# A minibinder along the edge of a DUF5615 protein

The starting design is a 92-residue minibinder that lays its third strand alongside the C-terminal segment of its target, a DUF5615 domain-containing protein from Halobacteriales. All structures and binding effects described here are predicted by computation, and none has been measured in a laboratory.

Target: MRIIVDENVSDAVVNAVRAAGHELELVRDAYGTGTDDTEIESRAGEDARAVLTHDDDFLGLDAPHAPVLFMPDDSPSVARVASAINRMEDNGIDLTDGEFFVPDGWA

Starting binder: NLSKEEAKKIVERIAREKAREKLGPAIVEVTAPPAKDIEEDEVLLLVKVRHKRKKTGKEKTLYFQVIVKKSASVSDIESAINNIISQYARSQ

Folding the sequences together gives this model.
């Protein structure tokens, strides 16, 4: 999966998701520091990338079809985040327009 | 202990109830795909919720996964699903 990563996502998460075989680039490196949420979504959609973020503002945007990988937990298990993304990809989730909570819910 | 099919039915019922309550009319699909990296006493369930955003009427799709221990109570399952859908709904 190709992923644009919000600046608030920890290096530990970035490293774990990258090690799981995903292509990650930070917003500041790809689009520049201070790029707003709507522009991130538009550019990621044009570039066929998902957005990995803690920012729930991404759940409320009418963005042009970039998928959102939303991390509700500020300090998640990095292995659980990487595993959740892998399971979503393995199960053929349509990446054109969705919001995905990562990691999994537990009961 | 819950079977895979029992867990799937419980999650379907709860997700449909919570989605309707928080998001309005919604189409909920639950699958129990083959799963890696989960325990024998666990069931992986993928939940897909299609609904229209209240502000704009545009189609939105929420995906989430729930890992359910076969010993879980219905209350535990409800709490997990409610937390996800309620948090998502605050942005809709």
């Amino acid at each position: 999966m190709r992923i644009i990563v919000d600046e608030n996502v920890s290096d530990a998460v970035v490293n774990a998701v990258r090690a799981a075989g995903h292509e990650l680039e930070l917003v500041r490196d790809a689009y520049g520091t201070g790029t707003d949420d709507t522009e991130i979504e538009s550019r990621a959609g044009e570039d066929a990338r998902a957005v990995l973020t803690h920012d729930d503002d991404f759940l409320g945007l009418d963005a042009p079809h970039a998928p959102v990988l939303f991390m509700p937990d500020d300090s998640p298990s990095v292995a659980r985040v990487a595993s959740a993304i892998n399971r979503m990809e393995d199960n053929g989730i349509d990446l054109t327009d969705g919001e995905f909570f990562v990691p999994d819910g537990w009961a | 202990n819950l079977s895979k099919e029992e867990a799937k039915k419980i999650v379907e019922r709860i997700a449909r109830e919570k989605a309707r309550e928080k998001l309005g009319p919604a189409i909920v699909e639950v699958t129990a795909p083959p799963a890696k990296d989960i325990e024998e006493d666990e069931v992986l369930l993928l939940v897909k919720v299609r609904h229209k955003r209240k502000k704009t009427g545009k189609e939105k799709t929420l995906y989430f996964q729930v890992i359910v221990k076969k010993s879980a109570s219905v209350s535990d399952i409800e709490s997990a699903i409610n937390n996800i859908i309620s948090q998502y709904a605050r942005s809709q």

Backbone hydrogen bonds set the register: binder T61 and Y63 pair with target E99 and F101, and binder Q65, I67 and K69 continue along target G105 and A107. Binder L62 gathers around the target's F101 ring together with I84, Q87 and Y88 from the second helix. On the binder's second strand, L44 rests against target R87 and L46 against target I93. Salt bridges tie binder K36 to target D90, binder R53 to target D62, and binder K60 to target E99.

Each trial edits the template, meaning the best design so far, and is compared with it. Edits always refer to binder residues.

## The paired strand and its flanks

Trial 1 combines I67->F, D76->Y and S91->G, and predicted affinity decreases. The phenylalanine keeps the backbone pairing and the contacts with target D104 and W106 while also reaching R80, and the tyrosine settles against target A107. The glycine gives up serine's hydrogen bond to the target's D56 backbone and most of its contact with L59. Elsewhere, binder P33 leaves target N91 and binder Q65 leaves target M88. The added aromatic surface apparently fails to cover these losses, though no single edit can be blamed.

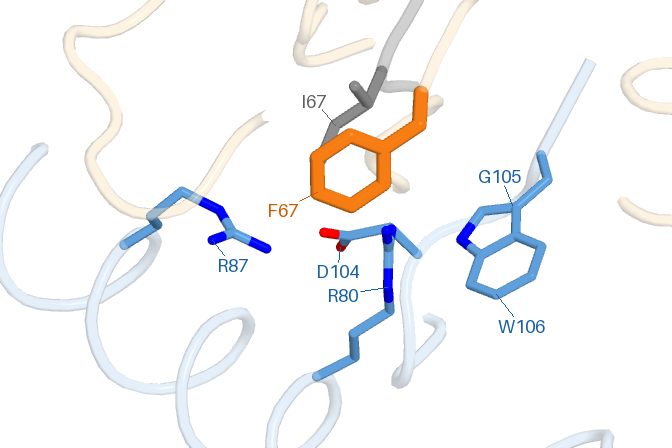
I67->F near target R80, D104 and W106, with the old side chain in gray, the new one in orange and target residues in blue. The close-ups each come from a single predicted structure, whose polar contacts are dashed; some don't hold up in repeat predictions, and the text doesn't count them.

In trial 2, the sole edit is L46->I, and predicted affinity increases. Leucine lies against target I93, whereas isoleucine reaches both I93 and N91. Binder Q65 also shifts its packing from target M88 to A84, and binder Y88 leaves target E99. Moving the branch to the beta carbon keeps the side chain's size and hydrophobicity and generally suits a strand, so a better fit is a plausible explanation. I46 becomes part of the template.

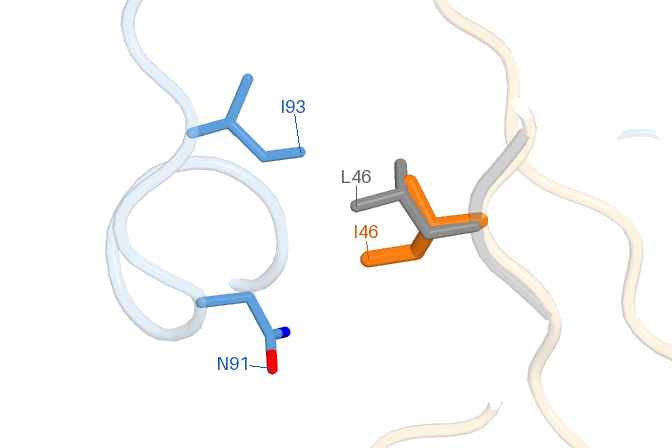
L46->I beside target N91 and I93.

Trial 3 makes K60->F, L62->G and Q87->N. Predicted affinity decreases sharply. The phenylalanine finds contacts with target L59, G60, E99 and F101, but cannot reproduce lysine's salt bridge to E99 or its hydrogen bond to the L61 backbone. Meanwhile target F101 loses much of its former cover, since the glycine hardly reaches it and the asparagine sits against target P72 instead. Glycine may also loosen the strand. Any of these changes could contribute to the drop.

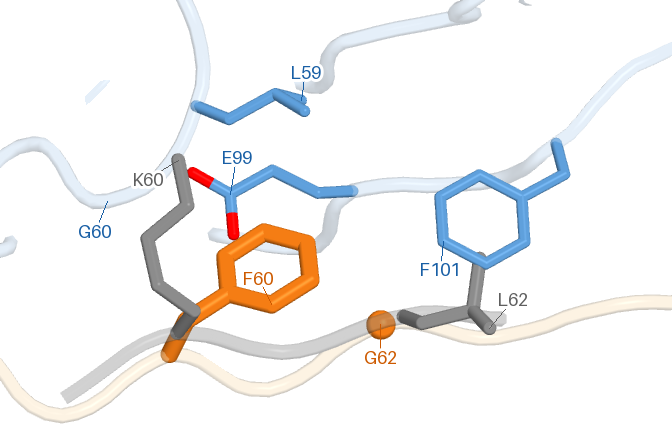
K60->F and L62->G near target L59, G60, E99 and F101, with the old binder laid onto the new pose.

With Y63->T alone, in trial 4, predicted affinity decreases. Threonine preserves the backbone hydrogen bonds to target E99 and F101 and still meets F100, but it falls short of I93, which the tyrosine ring reaches. Because the pairing survives, the likely cost is that lost hydrophobic contact.

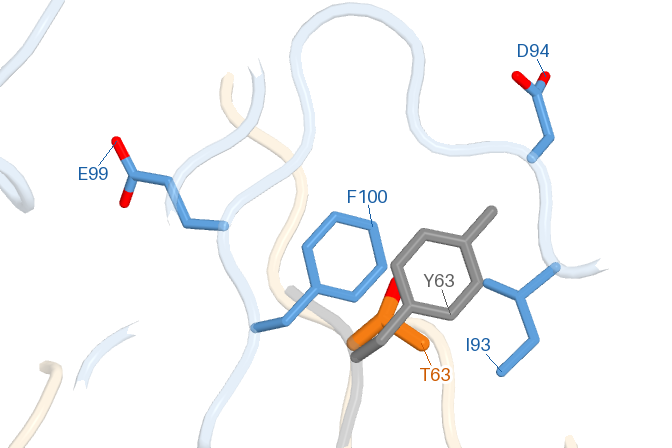
Y63->T with target I93, D94, E99 and F100.

## The surfaces around target D62 and R87

Trial 5 brings together L44->E, R53->H and A72->S, and predicted affinity decreases. The glutamate stays against target R87 and adds a salt bridge to it. Histidine, shorter than arginine and mostly uncharged, loses the salt bridge to target D62 and the hydrogen bond to the G60 backbone. Serine only grazes target A107, as alanine does. Binder K58 also leaves target D62, and binder K69 unpairs from target A107. The new charge pair seems too little to offset loosening at both ends of the interface.

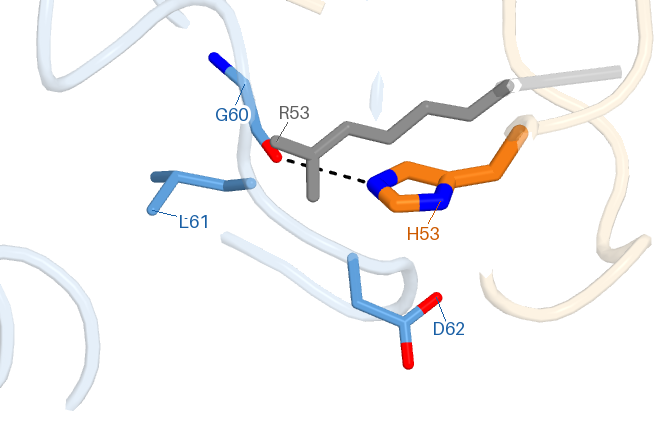
R53->H beside target G60, L61 and D62.

For trial 6, the edits are K36->R, D37->F and Q65->N, and the result is a decrease in predicted affinity. Arginine forms a salt bridge with target D90, which the template's lysine now only brushes, while phenylalanine stays as marginal as the aspartate it replaces. Asparagine keeps the backbone pairing and hydrogen bonds to target D104, but gives up glutamine's hydrogen bonds to target R87 and the A84 backbone. Losing that link to the target helix may matter, as may placing a hydrophobic ring where it finds little to bury against.

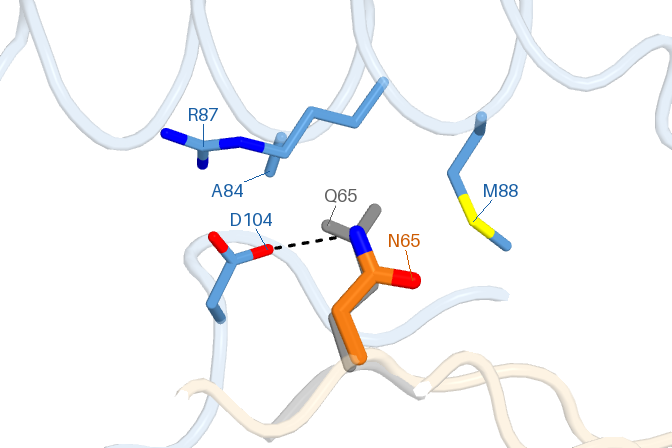
Q65->N among target A84, R87, M88 and D104.

Trial 7 introduces L44->F, Y63->H and V68->I. Predicted affinity decreases. Phenylalanine takes over leucine's contact with target R87, and position 68 remains at the fringe of target A107. Histidine holds the strand pairing and the contact with target F100 but loses I93. This echoes trial 4 and makes position 63 a reasonable suspect, although the accompanying edits prevent a firm assignment.

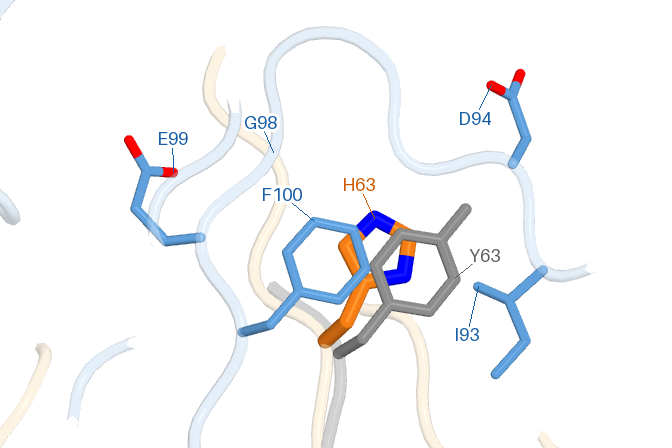
Y63->H near target I93, G98, E99 and F100.

S91->A, the only edit in trial 8, leaves predicted affinity about the same. Alanine stays against target L59 but cannot make serine's side-chain hydrogen bond, and the link to the D56 backbone disappears. Binder Q87 picks up a contact with target F70. Either the hydrogen bond is worth little, as is common where water competes, or the new contact compensates. The template keeps serine.

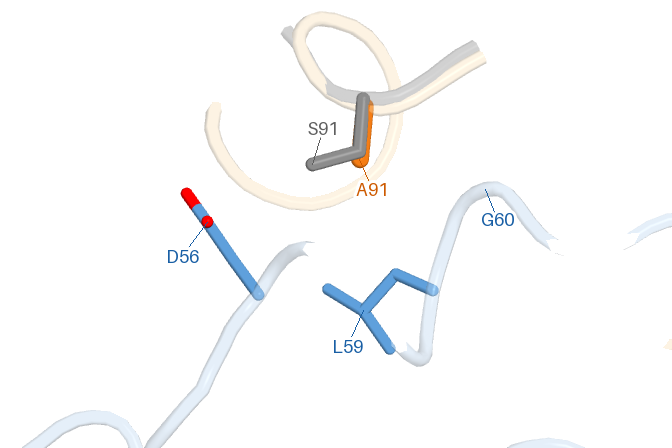
S91->A with target D56, L59 and G60.

Trial 9 combines L44->Y, Q65->T and V68->A, and predicted affinity increases greatly. Tyrosine lies against target R87 in place of leucine. Threonine, a good strand former, retains the pairing with target G105 and trades glutamine's bonds to A84 and R87 for a contact with M88 and a hydrogen bond to D104. Position 68 still scarcely meets the target.

The changes spread further: binder A35 and I38 close onto target R87, and binder A72 meets target A107, although binder E42 leaves target W106. Arginine offers a long aliphatic stem and a flat guanidinium group to pack against, so a snugger enclosure of R87 may explain the gain. The credit belongs to the edits as a set, and all three enter the template.

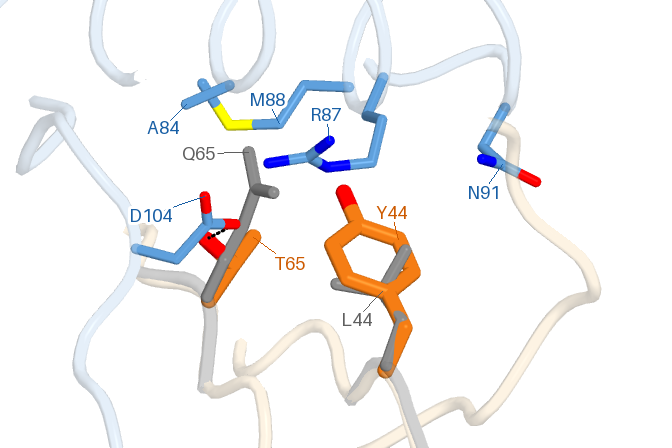
Q65->T and L44->Y near target A84, R87, M88 and D104.

In trial 10, A35->Q by itself produces a large decrease in predicted affinity. Alanine sits against target R87, whereas glutamine finds no lasting contact with the target. Binder T65 also loses target M88, and a new hydrogen bond from binder Y63 to the target's D94 backbone does not rescue the design. The loop probably needs a small side chain here to approach the helix closely.

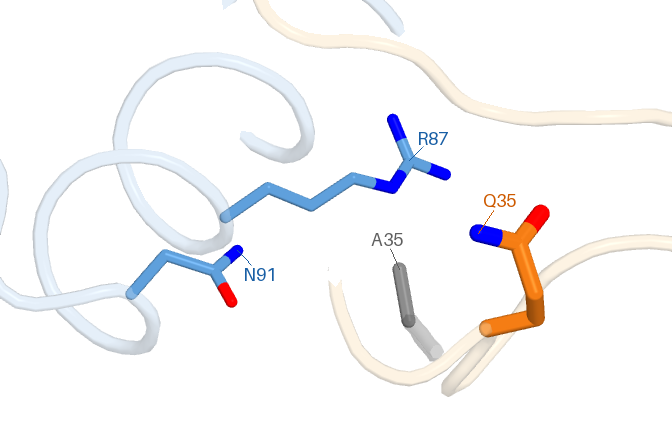
A35->Q with target R87 and N91.

## The third strand and the loop beside the target helix

Trial 11 makes K60->R, I67->Y and K69->I, and predicted affinity decreases steeply. Arginine moves the salt bridge from target E99 to D62 and keeps the hydrogen bond to the L61 backbone, but loses the one to L59. Tyrosine retains the pairing and the contact with target W106, gaining a hydrogen bond to R87 while leaving D104. Position 69 no longer pairs with target A107. Binder A35 and I38 both come away from target R87, suggesting that the loop is disturbed along with the strand's end.

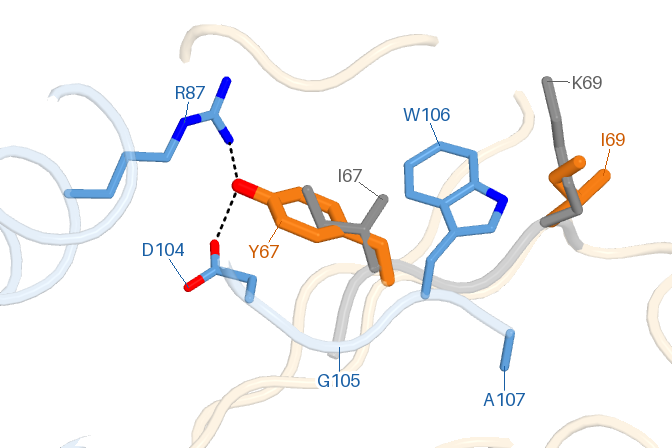
I67->Y and K69->I with target R87 and the segment from D104 to A107.

Trial 12 applies P34->K, K58->V and Y63->T, with essentially no change in predicted affinity. Position 34 remains only just in reach of target N91, and valine rests against target D62 as lysine does. Threonine keeps the pairing and this time contacts both target I93 and F100, although binder I46 loses target N91. Retaining I93 could explain the difference from trial 4, or the other edits could be masking a cost. The template is unchanged.

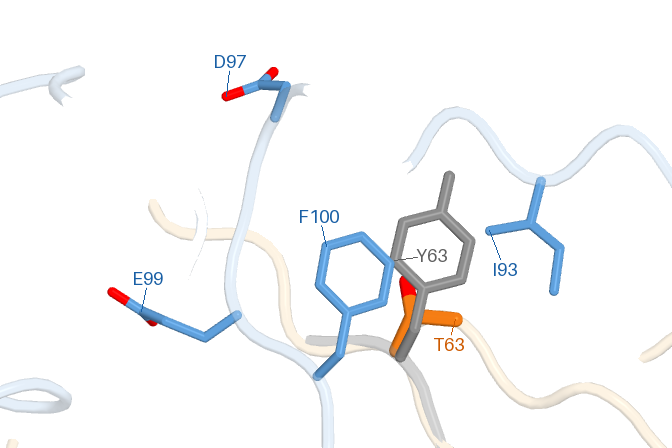
Y63->T beside target I93, D97, E99 and F100.

Trial 13 takes I67->Y on its own, and predicted affinity decreases sharply. Locally little seems different, since tyrosine keeps isoleucine's contacts with target D104 and W106 and its pairing with G105 and A107. However, binder K69 unpairs from target A107 and binder A35 leaves target R87, while binder I77 gains a contact with A107. Both losses also occur in trial 11. The larger ring probably fits only by displacing its surroundings, and this edit alone could account for much of that earlier decrease.

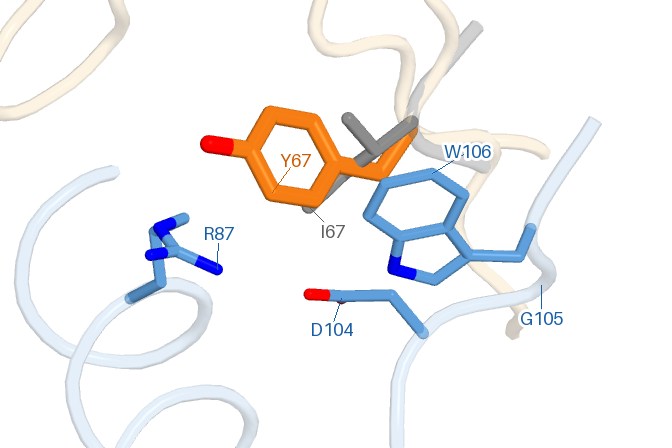
I67->Y near target R87, D104, G105 and W106.

With A35->P, K60->R and I84->L in trial 14, predicted affinity decreases by a wide margin. Proline loses alanine's contact with target R87 and merely skims N91. Arginine keeps the salt bridge to target E99 and the bond to the L61 backbone, but again drops the bond to L59. Leucine covers target F101 as isoleucine does. Given trial 10, position 35 is a likely contributor, though a cost from the other edits cannot be excluded.

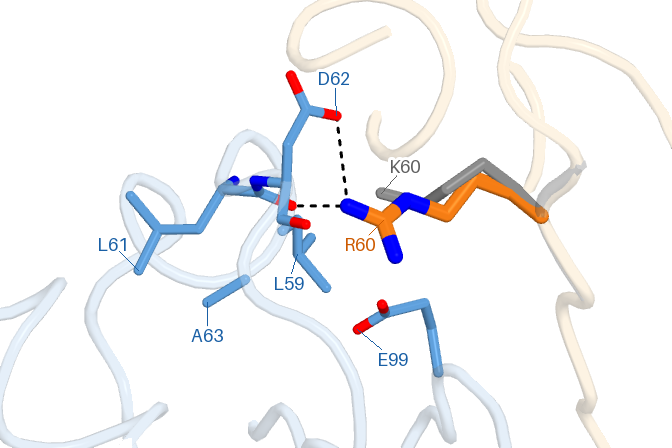
K60->R among target L59, L61, D62 and E99.

## The face of the binder's second helix

Trial 15 combines K58->V, A80->V and N83->D, and predicted affinity increases. At position 80, alanine is only on the verge of target W106 and A107, whereas valine reaches far enough to pack against G105 and A107. Position 58 keeps its contact with target D62, and position 83 has no stable target contact before or after. Filling space beside the target's C terminus is the most visible explanation, but it is not tested separately. All three edits pass into the template.

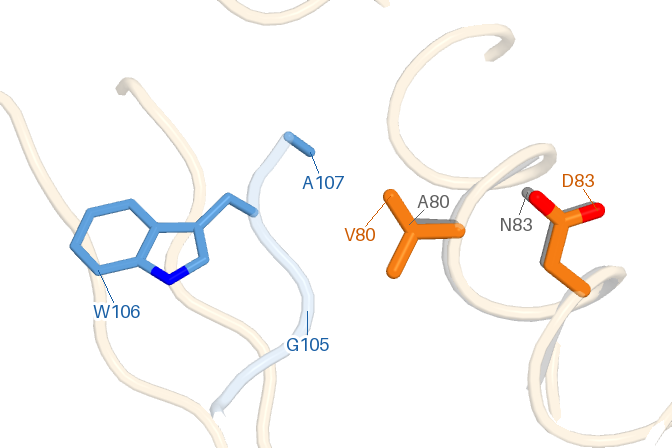
A80->V and N83->D with target G105, W106 and A107.

In trial 16, Q87->E leaves predicted affinity roughly level. Glutamate has nearly the shape of glutamine and lies against the same target rings, F70 and F101, while binder K36 gains a backbone hydrogen bond to target R87. Reach may matter more than charge at this position. The template retains glutamine.

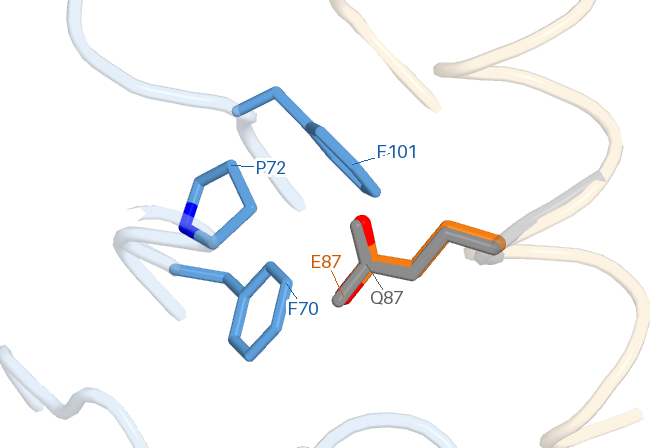
Q87->E near target F70, P72 and F101.

## The interface as a whole

The best design is the template from trial 15, with a predicted affinity far above that of the start. It carries L44->Y, L46->I, K58->V, Q65->T, V68->A, A80->V and N83->D.

Final binder: NLSKEEAKKIVERIAREKAREKLGPAIVEVTAPPAKDIEEDEVYLIVKVRHKRKKTGVEKTLYFTVIAKKSASVSDIESVINDIISQYARSQ

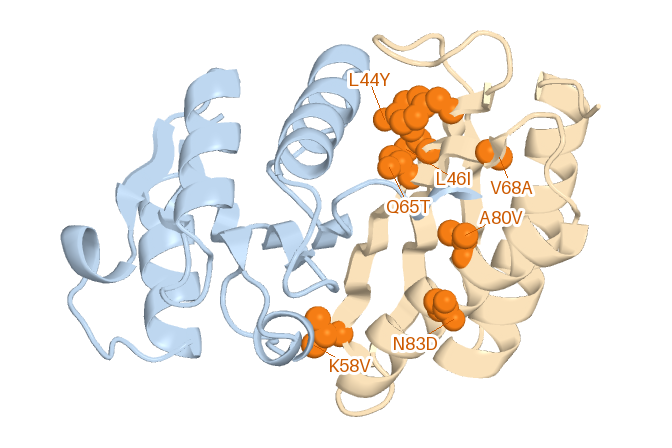
The final complex, with the target in pale blue, the binder in pale orange and side chains that differ from the start as orange spheres.

The predictions favor a binder whose strand, from T61 to K69, stays paired with the target all the way out to A107. Along it they prefer isoleucine to an aromatic ring at position 67, and a side chain at 63 that reaches target I93 as well as F100, which tyrosine does most consistently. Against the target helix and the loop after it, single edits support a small alanine at binder position 35 and isoleucine at 46. Binder Y44 and T65 are favored as part of a combination, as is V80 beside the target's C terminus.

With less certainty, since the edits come in groups, the predictions also favor keeping binder R53 and K60 opposite the target's acidic D62 and E99, and keeping target F101 covered by binder L62 and the second helix. They tolerate glutamate at binder position 87 and alanine at 91. They argue against a large ring at 67, a longer side chain at 35 and, more tentatively, glycine within the paired strand. Above all, they disfavor added bulk that costs the binder its strand pairing or its close fit around target R87.